Mutating a minibinder against a viral terminase small subunit

The target is the terminase small subunit of an unclassified Neferthenavirus.

Target sequence: MTDHITDKAIWSATKAWYLTLNHGKAWDQLTEPERVAIRQEYLDYDQHRPRSAHALRADLRKARIDIEILQRKLDAANAKIARFEASRELAAALAEDAEGTCP

Starting binder sequence: SLEEEEGLSEEELLEAALIRFYQFVDEAEDMVEESLEDVDEEYVEVAEEHVEEIKEEGVEEILEGGPEEVQEIMQDAFYEIQEVIEVILAYAA

This is the structural model for those sequences.
């Protein structure tokens, strides 16, 4: 288990995964031993995820997220540059005013 | 014809499939919230945006493919949402 995946997150994933299956009982109708067994099935599924069946959709999703994050970082960098240029223009304007009042 | 043998119209089966899909998405959104609990909001916003897109795409796929496709569509959506979480956690690490 990685440091950033909690037991609570694993239970939430198990419940969501269970809803993608054809099942005869609602999650709330399961006994605790049944839920524990389903959790182990989920962990086995997650360890052996069928990558070939979903690989293209997942690869595209990852690429779109990468692009979105890079675009946000680019926008932040451009905003910082614009702020810097505005500060430089203000400093230049103030220097001109000081030059005219301080001969 | 399977829909006719069960006594439900195509429209009724489609509605049931969408309800099942929305129930799944509600739980998948909880999974995202729990998995990204300690992640900076800027990354959480990206994750939530993509999860919303996956939801909208799934609804469209059910409407185009019919109610019998809902299980495969939910499994595809679950796989994609797991990818969203994994990618975001890699950035937030």
């Amino acid at each position: 288990m990685t440091d950033h995946i909690t037991d609570k997150a694993i239970w939430s994933a198990t419940k969501a995964w269970y809803l993608t299956l054809n099942h005869g009982k609602a999650w709330d109708q399961l006994t605790e031993p049944e839920r524990v067994a389903i959790r182990q099935e989920y962990l086995d599924y997650d360890q052996h995820r069928p990558r070939s069946a979903h690989a293209l959709r997942a690869d595209l999703r990852k690429a779109r997220i990468d692009i979105e994050i890079l675009q946000r970082k680019l926008d932040a960098a451009n905003a910082k540059i614009a702020r810097f240029e505005a500060s430089r223009e203000l400093a230049a304007a103030l220097a001109e005013d000081a030059e005219g009042t301080c001969p | 014809s399977l829909e006719e043998e069960e006594g439900l119209s195509e429209e009724e089966l489609l509605e049931a499939a969408l309800i099942r899909f929305y129930q799944f998405v509600d739980e998948a959104e909880d999974m995202v919230e729990e998995s990204l609990e300690d992640v900076d909001e800027e990354y959480v916003e990206v994750a939530e945006e993509h999860v919303e897109e996956i939801k909208e795409e799934g609804v469209e796929e059910i409407l185009e493919g019919g109610p019998e496709e809902v299980q495969e569509i939910m499994q595809d959506a679950f796989y994609e949402i797991q990818e969203v979480i994994e990618v975001i956690l890699a950035y937030a690490a």

All structures and binding changes described here come from a computer model's assessment of predicted interfaces, not from measurements.

The first mutant is Met31Val/Val46Trp. The binder's Met31, in helix 1, rests on target Ser12 and Ala13, and its Val46, in helix 2, on target Glu68, Ile69 and Arg72. The pair is predicted to be very harmful and is dropped. No reliable bound structure emerges, so lost packing at 31 and crowding at 46 are only guesses.

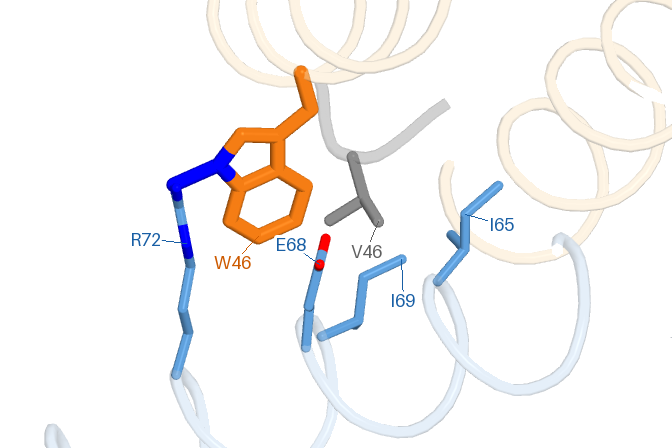
Val46Trp beside target Glu68, Ile69 and Arg72, with the old side chain gray, the new one orange and target residues blue. Here and below, any dashes link polar atoms that lie close in one sampled model; the text counts only contacts that most of the models share.

Arg20Ile/Glu27His alters helix 1, where Arg20 hydrogen-bonds to the target's Leu21 backbone and Asn22, and Glu27 forms a salt bridge with target Lys15. This is a far poorer predicted binder and is discarded. It cannot be placed confidently on the target, perhaps because polar anchors are gone.

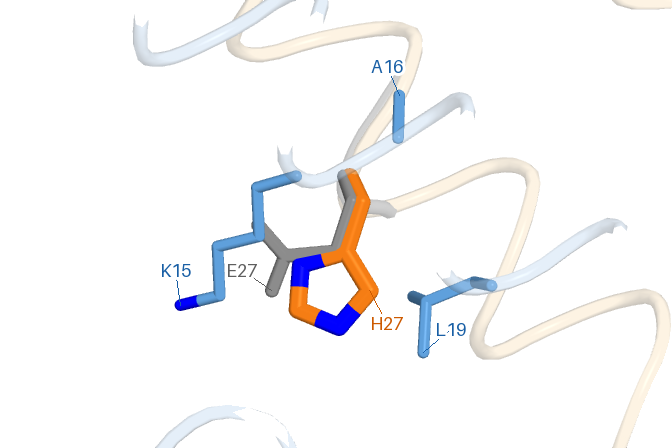
Glu27His, laid onto the earlier design's pose, near target Lys15, Ala16 and Leu19.

Arg20Leu/Met74Lys replaces the same arginine along with Met74, which touches target Thr20 from helix 3. It is predicted to be harmless but no improvement, so the starting design stays. Leu20 has no lasting contact, while Lys74 keeps Thr20 and hydrogen-bonds to the target's Leu19 backbone, possibly compensating.

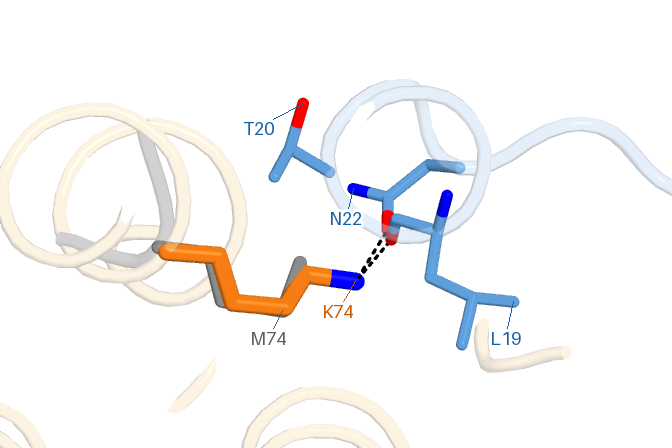
Met74Lys with target Leu19, Thr20 and Asn22.

In Glu45Arg/His50Tyr/Glu83Arg, the original Glu45 pairs with target Arg72, His50 lies against target Arg61, Arg64 and Ile65, and Glu83 against target Ala58 and Lys62. The combination is computed to be unfavorable and is not kept. Tyr50 trades a hydrogen bond with target Arg61 for one with Glu68, and Arg83 pairs with target Asp59. Arg45 now faces the like-charged Arg72, a plausible cost.

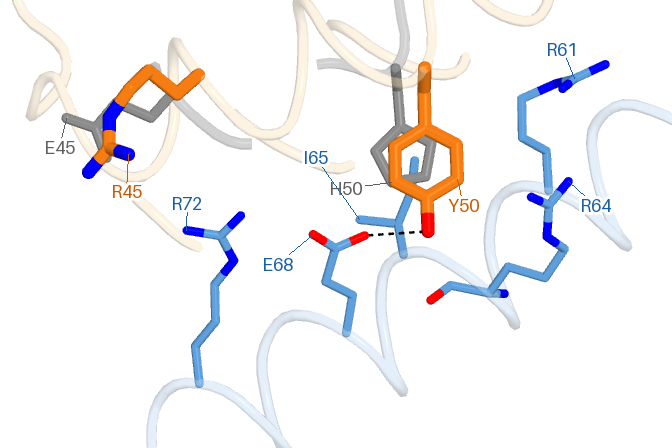
His50Tyr and Glu45Arg along target Arg61, Arg64, Ile65, Glu68 and Arg72.

Gln82Leu changes a helix 3 residue that hydrogen-bonds to target Tyr42. The mutation is predicted to be helpful, and this mutant becomes the running best. Leu82 leans on target Arg49, while binder Phe78 gains target Thr20 and binder Tyr79 bonds to the target's Pro50 backbone. A nonpolar side chain probably suits the hydrocarbon stem of Arg49, and it costs less than an amide to remove from water.

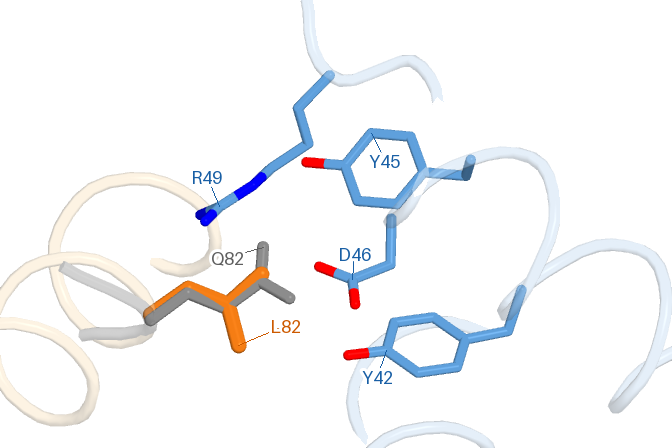
Gln82Leu among target Tyr42, Tyr45, Asp46 and Arg49.

Leu82Ile swaps that leucine, on target Arg49, for its isomer. Predicted binding hardly moves, and leucine stays. Ile82 only grazes target Tyr42, Asp46 and Arg49, and the bond to Pro50 disappears, suggesting that moderate nonpolar bulk matters more than those exact contacts.

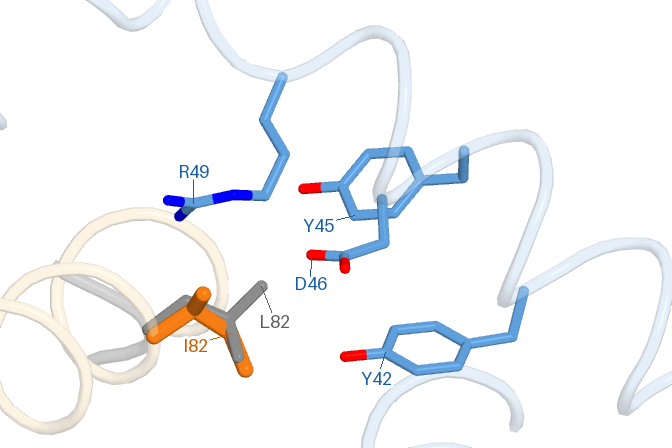
Leu82Ile among target Tyr42, Tyr45, Asp46 and Arg49.

Arg20Asn/Val46Ile/Glu80Asp changes Arg20, bonded to target Leu21 and Asn22; Val46, on target Glu68 and Arg72; and Glu80, paired with target Arg57 and Arg61. The set is computed to be neutral and is not adopted. Asn20 loses its hold, Ile46 keeps the same neighbors, and the shorter Asp80 reaches only Arg57. The lost polar contacts seem dispensable, unless isoleucine offsets them.

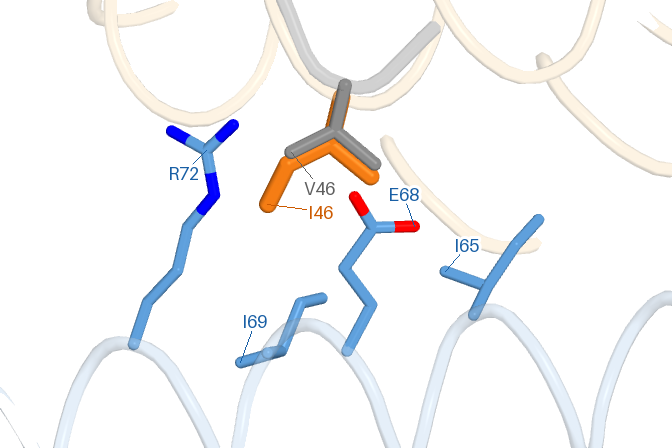
Val46Ile facing target Ile65, Glu68, Ile69 and Arg72.

Asp30Ser alters a helix 1 residue that just brushes target Ser12. It is predicted to be harmless, with no gain worth keeping. Binder Glu34 picks up a hydrogen bond to Ser12, but Ser30 remains peripheral, which likely explains the indifference.

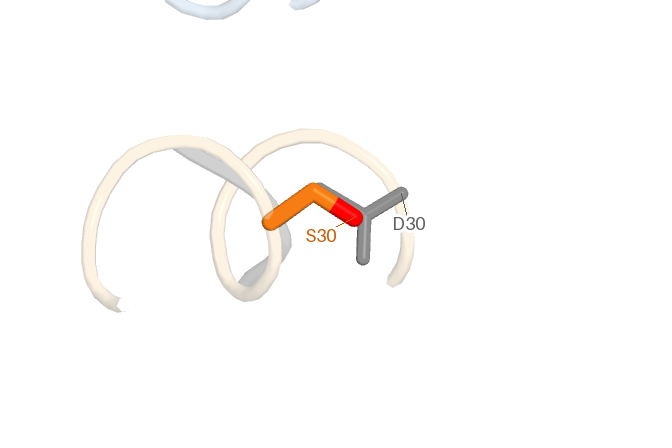
Asp30Ser, with no target residue close enough to draw.

Phe78Tyr/Leu89Ala lies in helix 3. Phe78 nestles among target Ala16, Trp17, Thr20, Tyr42 and Tyr45, whereas Leu89 scarcely reaches target Ile5. The mutant is expected to be a weaker binder and is set aside. Tyr78 hydrogen-bonds to the target's Ala13 backbone but leaves Thr20 and Tyr45, and Ala89 makes no stable contact. The hydroxyl may fit this largely nonpolar pocket badly, though its effect is not isolated.

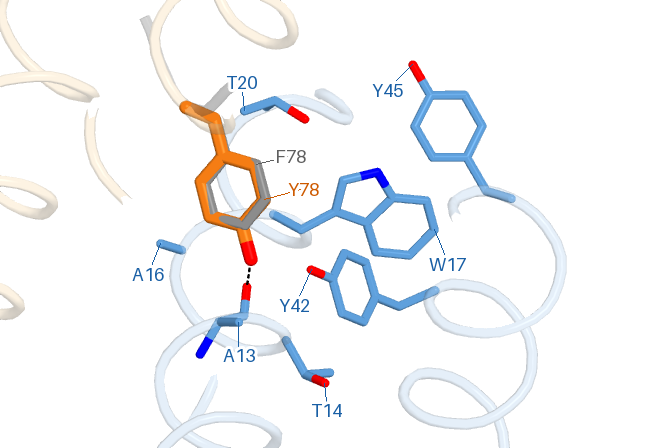
Phe78Tyr surrounded by target Ala13, Ala16, Trp17, Thr20, Tyr42 and Tyr45.

Phe24Tyr/Glu42Tyr/Leu82Tyr replaces Phe24, on target Ala16 and Thr20; Glu42, at the fringe of target Arg72; and Leu82, on target Arg49. Together they are computed to be unfavorable, and none is kept. The binder's Tyr24 retains its partners and its Tyr42 settles on Arg72, but its Tyr82 moves to target Ala13. Helix 1 also loses its salt bridge to target Lys8, so the added bulk may disturb how the binder sits.

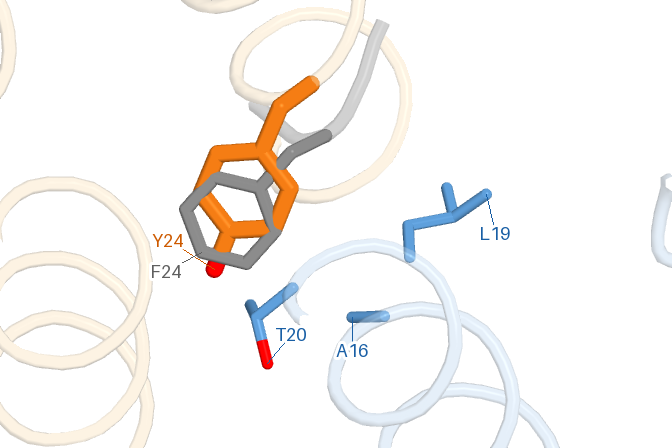
Phe24Tyr against target Ala16, Leu19 and Thr20.

Tyr91Asn, near the binder's C-terminus, removes a ring that covers target Asp66 and Ile69 and hydrogen-bonds to Asp66. The prediction is essentially unchanged, so tyrosine remains. Asn91 preserves the hydrogen bond and the Ile69 contact, which may be all this position needs.

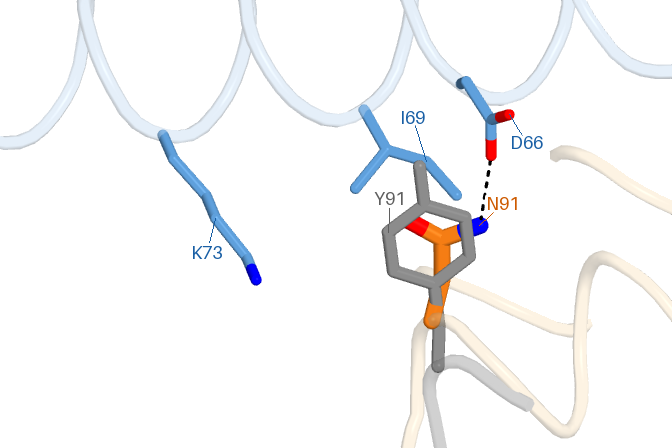
Tyr91Asn near target Asp66, Ile69 and Lys73.

Glu49Ile removes a helix 2 charge that is attracted to target Arg72 but repelled by target Glu68. It is computed to be neutral and is not carried forward. Ile49 hardly meets either residue, and losing both attraction and repulsion may cancel out.

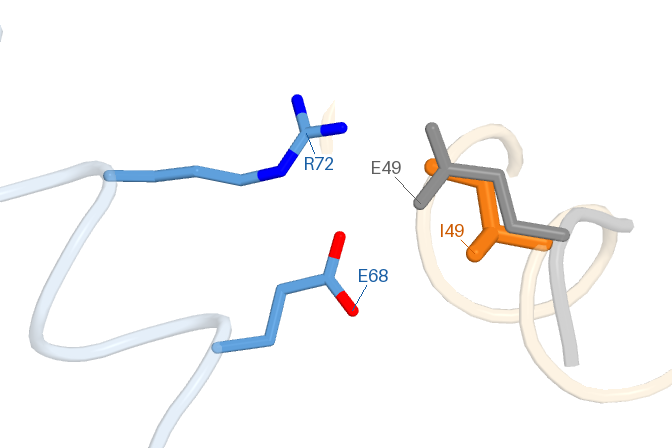
Glu49Ile opposite target Glu68 and Arg72.

Val46Ile/Val87Leu enlarges two valines, the first touching target Glu68 and Arg72, the second target Lys62 and Ile65. Expected to be a stronger binder, this mutant becomes the running best. Ile46 now contacts target Ile65, Ile69 and Arg72, and Leu87 keeps the valine's partners. Fuller coverage of the target's isoleucines is a likely reason. Val46Ile appeared earlier in a neutral combination, and neither mutation can be credited alone.

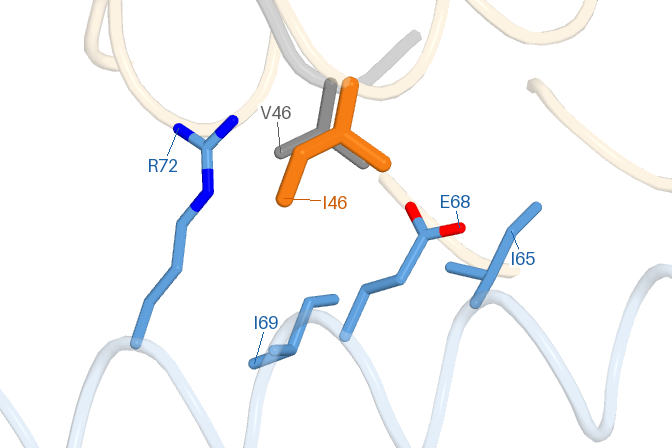
Val46Ile alongside target Ile65, Glu68, Ile69 and Arg72.

Arg20Leu/His50Glu replaces Arg20, still bonded to target Leu21 and Asn22, and His50, which now spans target Arg61, Arg64, Ile65 and Glu68. The result is a poorer predicted binder and is dropped. Leu20 again lacks a stable partner. Glu50 forms salt bridges with Arg61 and Arg64, but binder Glu53 loses its own to them, and the Glu68 contact goes. Since Arg20Leu was tolerated in another pairing, suspicion falls on Glu50, which may merely compete with its neighbor.

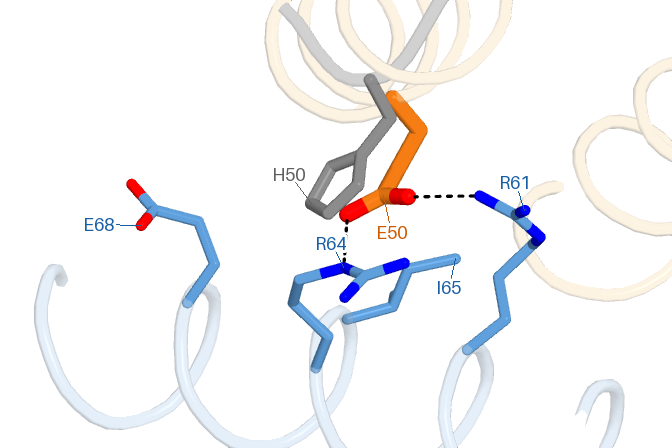
His50Glu with target Arg61, Arg64, Ile65 and Glu68.

Glu49Pro/Glu61Tyr/Asp76Ile removes three acids: Glu49 near target Glu68, Glu61 paired with target Arg57, and Asp76 hydrogen-bonded to target Ser52 and His54. The trio is predicted to be harmful, leaving the running best in place. Pro49 has no persistent contact, Tyr61 hydrogen-bonds to Arg57 without the charge pairing, and Ile76 simply rests on His54. Lost polar contacts could be responsible, as could proline straining helix 2.

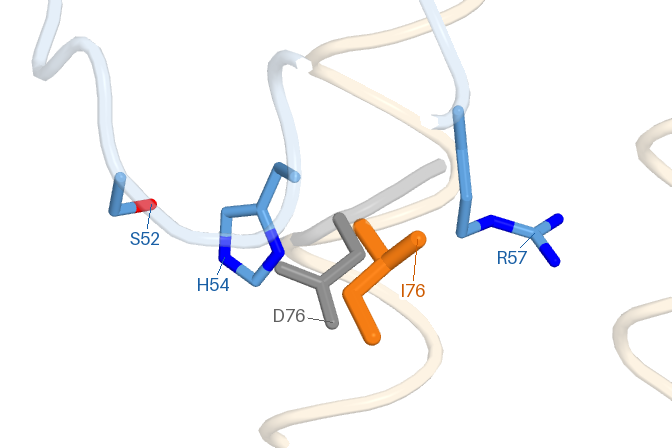
Asp76Ile beside target Ser52, His54 and Arg57.

Asp30Glu/Gln71Asn/Tyr79Arg changes Asp30, at the edge of target Ser12; Gln71, bonded to target Asn22; and Tyr79, lying on target Arg49, Ser52 and Ala58. The set is computed to be favorable and joins the running best. Glu30 and Asn71 behave like their predecessors, while Arg79 lies along target Arg49 and Pro50. Position 79 changes most visibly, but the contacts do not clearly explain the gain.

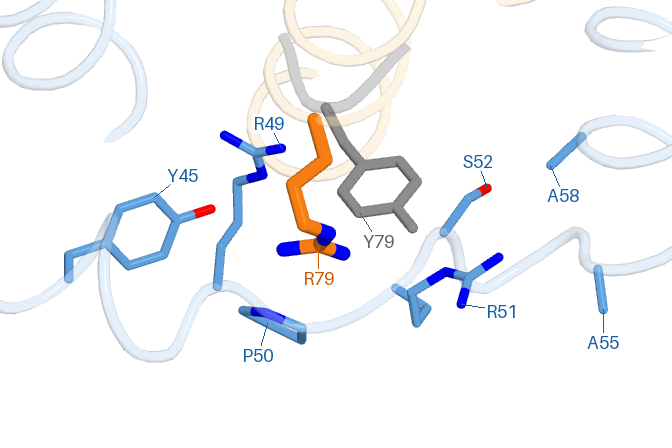
Tyr79Arg by target Tyr45, Arg49, Pro50, Ser52 and Ala58.

This last mutant is the overall best and a far better predicted binder than the start. It carries Asp30Glu/Val46Ile/Gln71Asn/Tyr79Arg/Gln82Leu/Val87Leu.

Final binder sequence: SLEEEEGLSEEELLEAALIRFYQFVDEAEEMVEESLEDVDEEYVEIAEEHVEEIKEEGVEEILEGGPEEVNEIMQDAFREILEVIELILAYAA

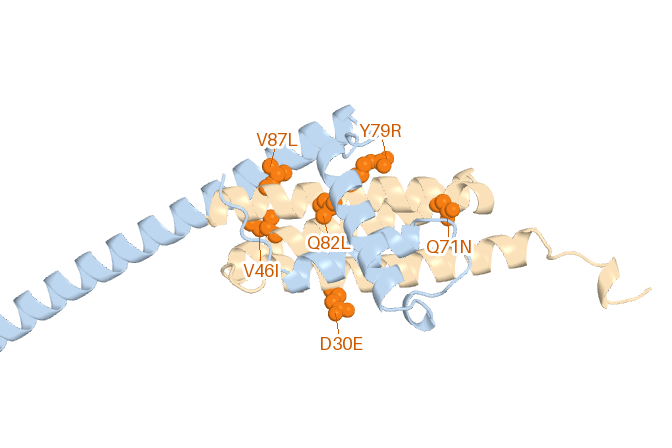
The final complex, with the target pale blue, the binder pale orange and side chains that differ from the start as orange spheres.

The predictions favor a binder that covers two largely nonpolar patches with well-sized side chains. Around target Ala16, Trp17, Thr20, Tyr42 and Tyr45, that means keeping binder Phe24 and Phe78, with leucine or isoleucine nearby at 82. Around target Ile65 and Ile69, it means binder Ile46 and Leu87 together, with His50 retained. Binder acids at 27, 34, 53, 57, 61 and 80 complement the target's Lys8, Lys15, Arg57, Arg61 and Arg64, while binder Asp76 and Arg79 meet the target loop running from Arg49 to His54.

Binder positions 20, 30, 49 and 91 tolerate at least some substitutions. The warnings all come from combined mutations, so they are tentative: the predictions disfavor large aromatics at 46 or 82, a hydroxyl on the ring at 78, a shortened side chain at 31, proline within helix 2, positive charge facing target Arg72, and loss of the acids at 27, 61 and 76.